Side-chain swaps in a nanobody against a parabasalid protein

The target, an initiator binding domain-containing protein from Parabasalia (possibly a single domain of it): MEDSKLAPDVLTVQGSKEAEALSALWNAEVLDPVSLGFIPSIWKNKPVSLANLRESYFSKKNNVNRRFEHKLWNALRITQLYPNYLPVVGVEWVSNEVIKVYKHPFAHLLGISAVDGGLFHKQGNFTRHGFVEVTEEEIKNTINQTALSDVDHRDVHIVSNKEGSFTANSTEESINTCKWVNPVGSSRVAILNVTANPPLPEN

The starting binder, a nanobody: QLQLVESGGGLVQAGGSMRLSCAASRNFVSYLMGWHRQAPGKQRELVAKILSTITDYADSVKGRFTISRDNTKNTVYLQMNSLKVEDTAVYYCAATNAYTDEEYWGQGTQVTVSS

Computed backbone of the complex, before any changes:
């Protein structure tokens, strides 16, 4: 039942050379979870492909052993050390506290078909783990203006963890505190309701 | 909408060099970026494409043309060396979103190679 949650097959539509280019990123066996600093410490010290990681880990449903905040950390470690993976991983640090999320590639990595609902709406993974949207005014003096030039919710979200427990320098222990929060206490949920929304509300 | 604006075209003598630029109105990380060209009376053809660090070229330009990108400037470049009269065309920048199939094109820039 899990094998039917594929993103659109753009590679086959784009022709063989585009398919080959994306396939090279997906299939290269160069990602060693231990060397990358994946959490928790259950990972094997052996290079694997992103395709294998997606199939066996990233696209599997979240549970106690496959937590969203661990997946997010592990994905960010990939692009931090291998920036050329950004088009297929979809997340990157733009400062110690601020994450740029390319929603379509990241949703594809996680096997989420309802992109905005699964990530950013009030029931979405970012919101439920205490992440809030960051405005250009809040960060314009601390981040390169080019990194901010594409905040367009059709493609990209800029987020940070409200409590500060999830940063580029956080320890595993700090990241483990970045868990489900009560949405009633979050002022950022109201801000999300007033921003440009995806075209498909859930009900 | 992703807007693409080409620049850098003009007149150049055969054997010369020229660099085209394509400025995007926002980042293109999830987009397959490409240069296409259309000579008078001919169909538009792919010249070069880039996704991340992966590039590919039409056989007619391999070894002479180089596609590159600068994500901090949201710009894609086409460096054209050893230009031939046959390279005369309107050059178009194109972007295709790898996940949604959305496709965007620039207005084109004329390159004329004189003998």
């Amino acid at each position: 039942m899990e094998d039917s949650k594929l993103a659109p097959d753009v590679l086959t539509v784009q022709g063989s050379k585009e398919a080959e280019a994306l396939s090279a990123l997906w299939n290269a066996e160069v990602l060693d979870p231990v060397s990358l600093g994946f959490i928790p410490s259950i990972w094997k010290n052996k290079p694997v492909s992103l395709a294998n990681l997606r199939e066996s880990y990233f696209s599997k449903k979240n549970n106690v052993n496959r937590r969203f905040e661990h997946k997010l950390w592990n994905a960010l470690r990939i692009t931090q050390l291998y920036p050329n993976y950004l088009p297929v991983v979809g997340v990157e640090w733009v400062s110690n506290e601020v994450i740029k999320v390319y929603k379509h590639p990241f949703a594809h990595l996680l096997g989420i078909s309802a992109v905005d609902g699964g990530l950013f709406h009030k029931q979405g993974n970012f919101t439920r783990h205490g992440f809030v949207e960051v405005t250009e005014e809040e960060i314009k003096n601390t981040i390169n203006q080019t990194a901010l030039s594409d905040v367009d919710h059709r493609d990209v979200h800029i987020v940070s963890n409200k409590e500060g427990s999830f940063t580029a320098n956080s320890t595993e222990e700090s990241i483990n505190t970045c868990k489900w929060v009560n949405p009633v206490g979050s002022s950022r949920v109201a801000i999300l309701n007033v921003t440009a929304n995806p075209p498909l509300p859930e009900n | 909408q992703l807007q693409l604006v080409e620049s850098g075209g003009g007149l150049v003598q055969a054997g010369g060099s020229m660099r085209l630029s394509c400025a995007a109105s926002r980042n293109f990380v999830s987009y397959l970026m490409g240069w296409h060209r259309q000579a008078p009376g001919k169909q538009r053809e792919l010249v070069a494409k880039i996704l991340s660090t992966i590039t590919d070229y039409a056989d007619s330009v391999k070894g002479r043309f180089t596609i590159s990108r600068d994500n901090t400037k949201n710009t894609v470049y086409l460096q054209m060396n050893s230009l031939k009269v046959e390279d005369t065309a309107v050059y178009y920048c194109a972007a295709t979103n790898a996940y949604t199939d959305e496709e965007y094109w620039g207005q084109g820039t004329q390159v004329t190679v004189s003998s």

The site is largely helical. It includes the target's stretch from Lys17 to Leu25, the region from Asn84 to Val88, and the rings of Tyr102, His104, Pro105 and His108, with Asp155 on a nearby loop. Numbering is sequential along each chain and follows no antibody scheme. Every structure and outcome described here is computed, and none is measured. Each variant is made from the best design so far, called the parent, and compared with it.

The first variant changes alanine 98 to valine in the binder's CDR3 loop. The starting design has no reliable placement on the target, so the alanine has no assignable partners. The variant comes out behind in the prediction. It cannot be placed either, leaving the cause unknown.

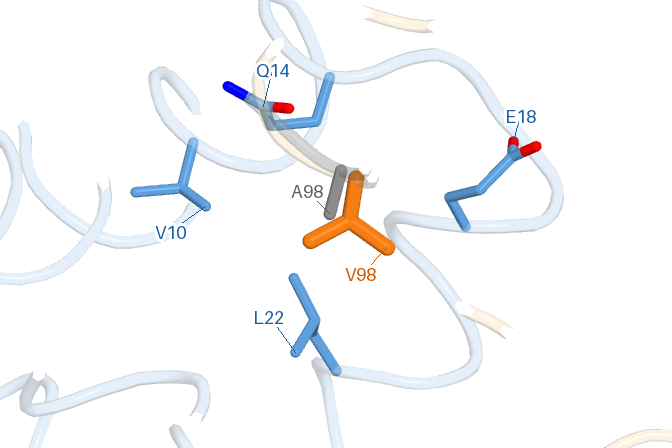
Alanine 98 to valine near target Glu18 and Leu22, with the old side chain gray, the new one orange and target residues blue. Each close-up shows one of several predicted models, with close polar atoms joined by dashes; only those that persist from model to model count as bonds in the text.

Next, tyrosine 31 to lysine in CDR1 is paired with threonine 96 to histidine in CDR3, again without known contacts. The pair is predicted to be neutral. Docking remains uncertain, and the starting design stays the parent.

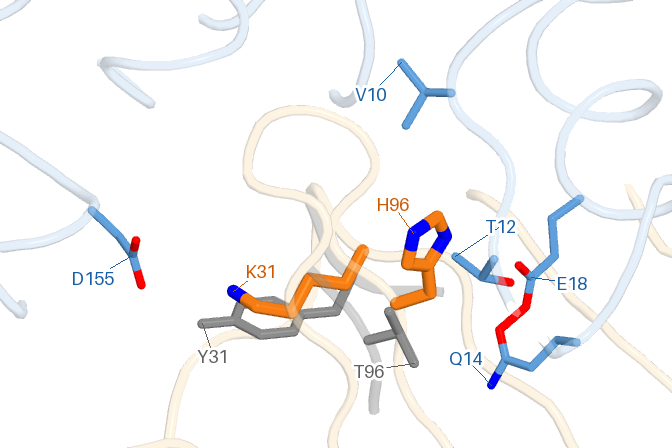
Tyrosine 31 to lysine and threonine 96 to histidine, with target Gln14, Glu18 and Asp155.

Serine 30 to tyrosine in CDR1 and leucine 51 to phenylalanine in CDR2 alter the same unplaced parent. This variant comes out ahead in the prediction and becomes the parent. A defined pose appears: Tyr30 lies against target Pro87, Tyr102, His104 and Pro105 and hydrogen bonds to Asp155, while Phe51 rests on target Leu22 and Pro87. Broad aromatic faces plausibly suit these rings and nonpolar groups, though neither swap can be credited alone.

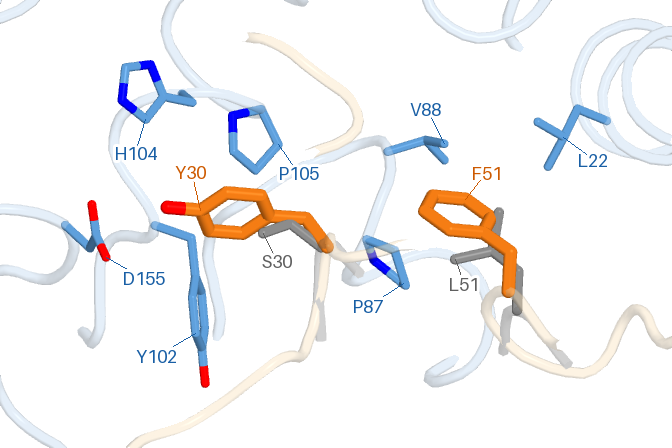
Serine 30 to tyrosine and leucine 51 to phenylalanine, with target Leu22, Pro87, Tyr102 and His104.

Glutamate 102 to aspartate shortens a CDR3 residue that has no lasting contact with the target. Predicted affinity is about unchanged, and the swap is not kept. The aspartate also finds no partner. Binder Lys49 loses its salt bridge to target Glu18, which suggests that this bridge contributes little.

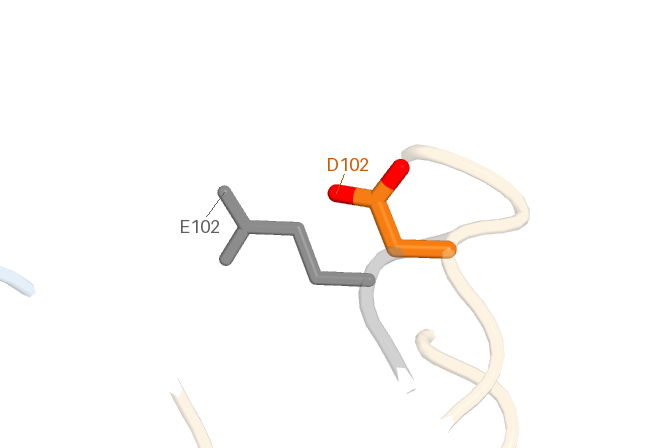
Glutamate 102 to aspartate, with no target residue close enough to draw.

Tyrosine 30 to glutamine comes with tyrosine 99 to arginine. Tyr30 occupies the patch just described, and Tyr99, in CDR3, hydrogen bonds to the backbone of target Pro87 and leans on His104, Pro105 and His108. The combination is predicted to be strongly deleterious. The binder loses its defined pose, probably because flexible polar chains replace rings poorly here.

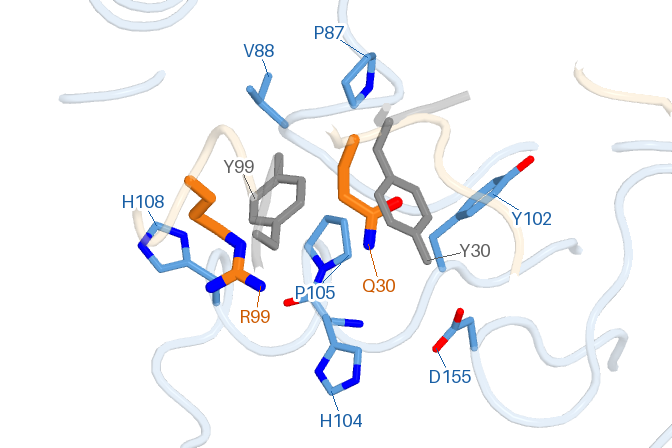
Tyrosine 30 to glutamine and tyrosine 99 to arginine, with target Pro87, His104, Pro105 and His108.

In CDR2, serine 52 to isoleucine replaces a residue that hydrogen bonds to the backbone of target Asn84 and touches Pro87. The swap is expected to reduce affinity. Isoleucine still meets Pro87, but the hydrogen bond goes, and the shifted binder draws Phe51 off that proline and Ile54 off target Leu25. A small hydroxyl-bearing residue seems to fit better.

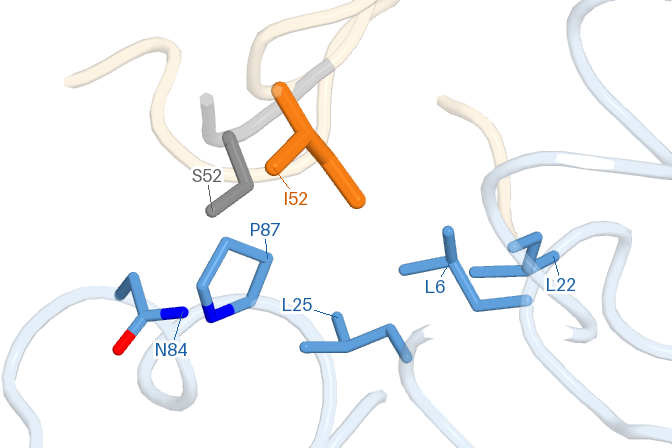
Serine 52 to isoleucine, with target Leu25, Asn84 and Pro87.

Alanine 98 to valine is now tried in the parent carrying Tyr30 and Phe51, where the alanine makes no consistent contact. It is predicted to be beneficial and is kept. Valine only grazes target Glu18, and a shift in pose brings binder Asp101 near that glutamate while breaking its bridge to binder Lys49. These contacts do not explain the gain, but a swap's predicted effect evidently depends on its background.

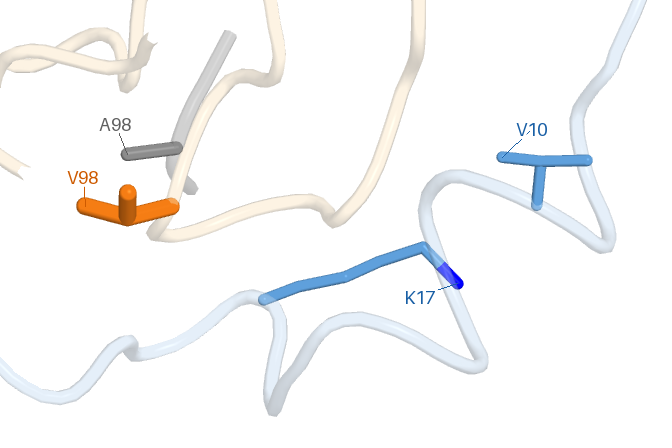
Alanine 98 to valine, with target Val10 and Lys17.

Phenylalanine 28 to isoleucine in CDR1 accompanies aspartate 101 to isoleucine in CDR3. Phe28 has no stable partner, and Asp101 sits near the like charge of target Glu18. Together the swaps are expected to enhance affinity, and both carry forward. Ile28 remains unengaged, and Ile101 brushes the glutamate. As the pose adjusts, binder Tyr30 moves its hydrogen bond from target Asp155 to His104, and binder Asn27 and Leu32 reach target Val156 and Lys17, respectively. Relief of charge repulsion is plausible, although the swaps are not separated.

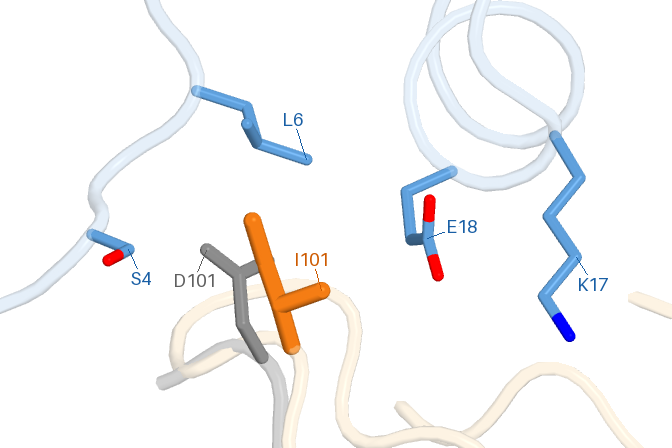
Aspartate 101 to isoleucine, with target Lys17 and Glu18.

Valine 29 to isoleucine enlarges a CDR1 residue nestled against target Leu86, Pro87 and Tyr102. The prediction puts this variant behind. Isoleucine keeps those partners, but binder Tyr30 loses its bond to target His104, and binder Asn27 and Ser52 lose packing. The extra carbon may crowd an already snug fit.

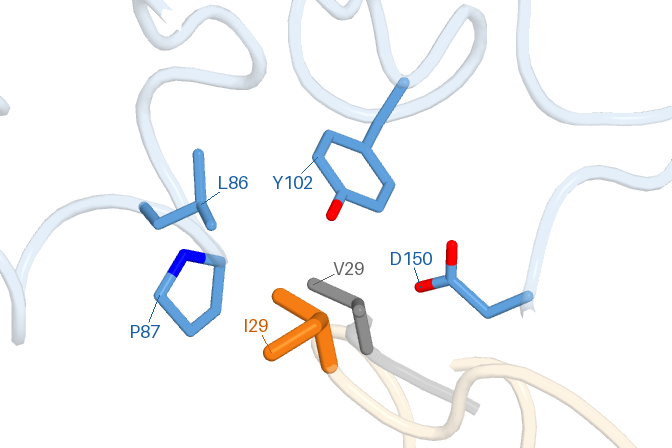
Valine 29 to isoleucine, with target Leu86, Pro87 and Tyr102.

Valine 98 to alanine trims a side chain that, in the present parent, rests on target Leu22. This reversal is predicted to be deleterious. Alanine holds no contact, binder Leu32 leaves target Lys17 and Ala21, and binder Tyr30 loses its hydrogen bond. Valine probably steadies the pose through nonpolar packing.

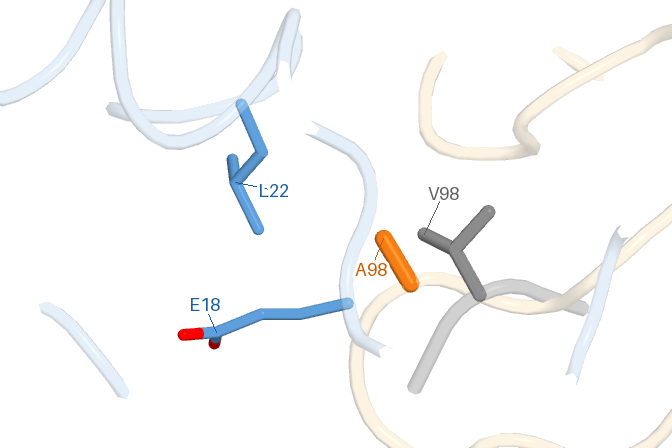
Valine 98 to alanine, with target Glu18 and Leu22.

Another variant combines valine 98 to alanine with isoleucine 101 to aspartate, replacing the residues beside target Leu22 and Glu18. It comes out behind in the prediction. Ala98 skims target Val10 and Leu11, and Asp101 skims target Thr12. Binder Lys49 regains its salt bridge, which apparently cannot offset the same losses at binder Tyr30 and Leu32.

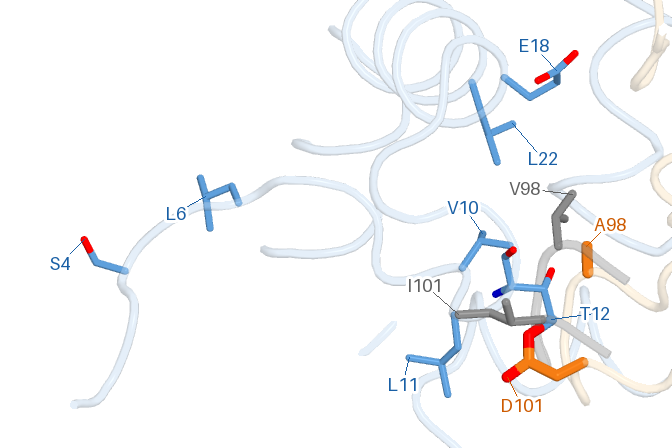
Valine 98 to alanine and isoleucine 101 to aspartate, with target Val10, Thr12, Glu18 and Leu22.

Tyrosine 99 to arginine, now alone, replaces the residue that bonds to the target's Pro87 backbone and lies on His104, Pro105 and His108. A large drop in affinity is expected. No dependable pose remains even with binder Tyr30 intact, which points to Tyr99 as an anchor.

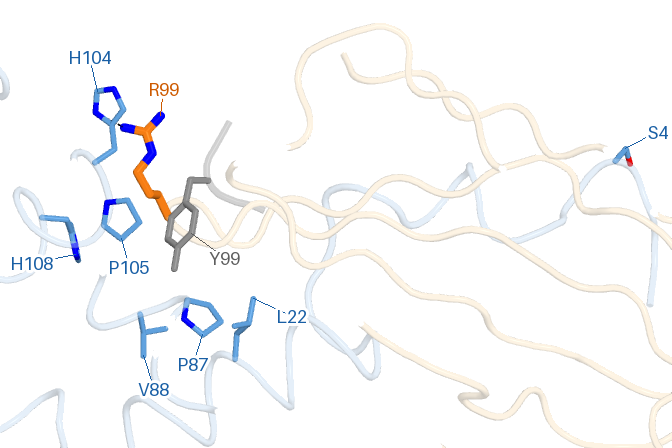
Tyrosine 99 to arginine, with target Pro87, His104, Pro105 and His108.

Serine 52 to valine and valine 98 to leucine change the partners of target Asn84 and Leu22, respectively. The variant falls far behind in the prediction. Val52 touches target Asn84 and Pro87 without a hydrogen bond, and Leu98 reaches target Val13 as well as Leu22, while binder Tyr30 loses its bond. The missing serine hydroxyl, the added bulk or both could be responsible.

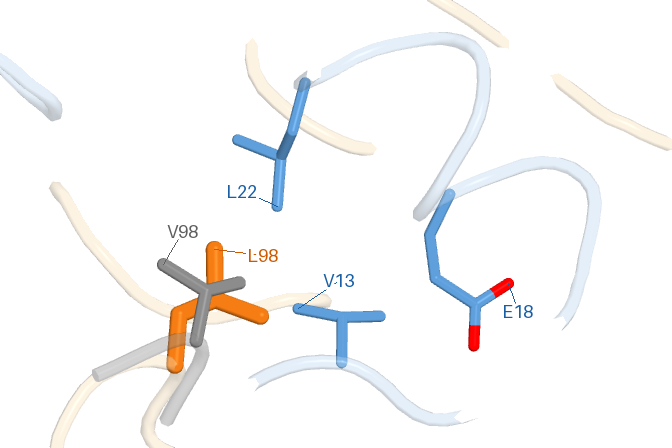
Valine 98 to leucine, with target Val13, Glu18 and Leu22.

Tyrosine 30 to phenylalanine and tyrosine 99 to aspartate alter both residues lying on target His104 and Pro105. The pair is expected to reduce affinity sharply. The binder adopts a different pose, with Phe30 on target Trp26, Val88 and His108, and Asp99 hydrogen bonded to target Ser23 and Trp26. Losing Tyr99 may be explanation enough, so the worth of the Tyr30 hydroxyl stays open.

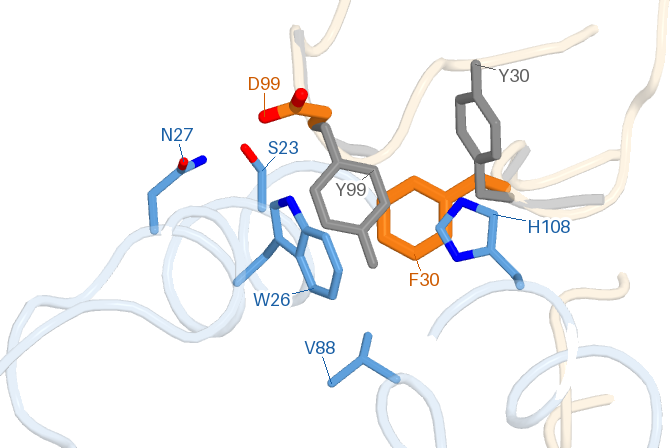
Tyrosine 30 to phenylalanine and tyrosine 99 to aspartate, with the old binder laid onto the new pose near target Ser23, Trp26 and His108.

Threonine 53 to serine in CDR2 joins isoleucine 101 to aspartate. The old residues lightly touch target Asn84 and Glu18, respectively. These swaps are predicted to be deleterious. Ser53 keeps its glancing contact and Asp101 grazes target Val13, while binder Tyr30 loses its bond and Leu32 slides onto target Glu18. An acid near that glutamate is a plausible cause, but the serine may contribute.

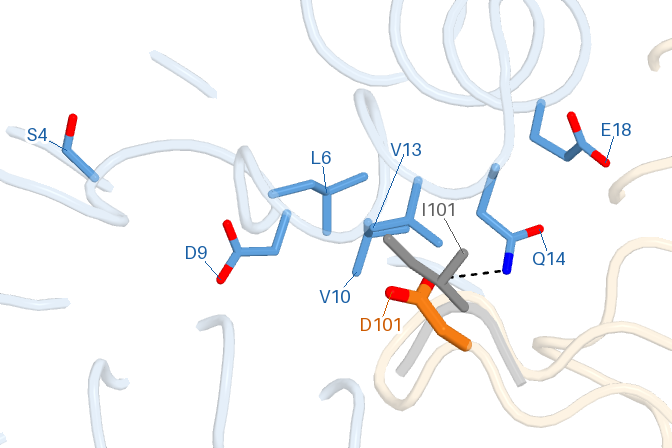
Isoleucine 101 to aspartate, with target Val13, Gln14 and Glu18.

Threonine 53 to proline and isoleucine 101 to phenylalanine replace the same lightly engaged residues. In the prediction, this variant comes out far behind. Pro53 has no regular partner, Phe101 settles on target Val10 and Val13, and binder Tyr30 loses both target Pro87 and its bond to His104. Proline may distort CDR2, or the large ring may draw the binder out of position.

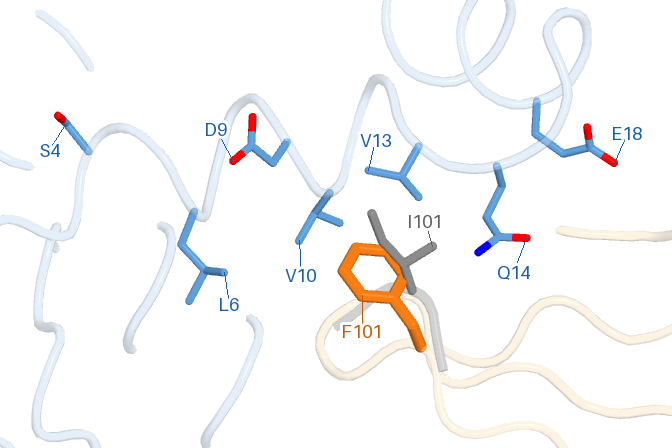
Isoleucine 101 to phenylalanine, with target Val10, Val13 and Glu18.

The best design overall carries Ile28, Tyr30, Phe51, Val98 and Ile101. It comes out far ahead of the start in the prediction, and its interface is modelled with moderate confidence.

Its sequence: QLQLVESGGGLVQAGGSMRLSCAASRNIVYYLMGWHRQAPGKQRELVAKIFSTITDYADSVKGRFTISRDNTKNTVYLQMNSLKVEDTAVYYCAATNVYTIEEYWGQGTQVTVSS

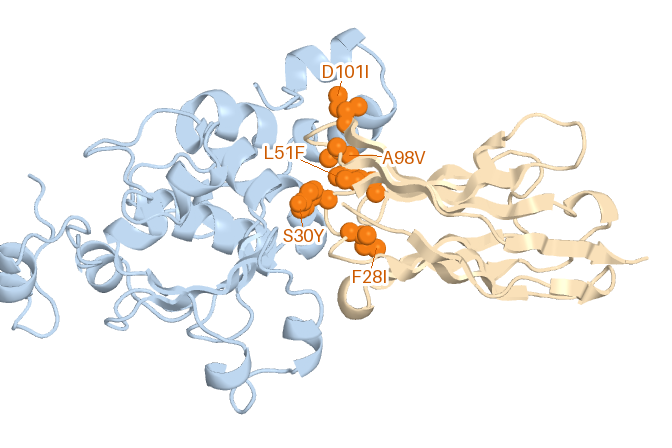
The whole final complex, with the target pale blue, the binder pale orange and side chains that differ from the start as orange spheres.

Against this target, the predictions favor an aromatic core around target Pro87: binder Tyr30 and Tyr99 on the target's His104 and Pro105 patch, and binder Phe51 against target Ala21, Leu22 and Val88. Beside that core they favor compact binder residues, namely valine at 29 and 98 and a hydrogen-bonding serine at 52. More tentatively, they favor an uncharged aliphatic residue at 101. Binder Arg26 and Glu103 form modelled salt bridges to target Asp155 and Lys17, though neither is tested by a swap.

The predictions argue against a charged residue at binder position 99, extra bulk at 29 or 52, and probably an acid near target Glu18. New contacts around target Val10 and Val13, or a restored salt bridge from binder Lys49, do not appear to repay a disturbed core.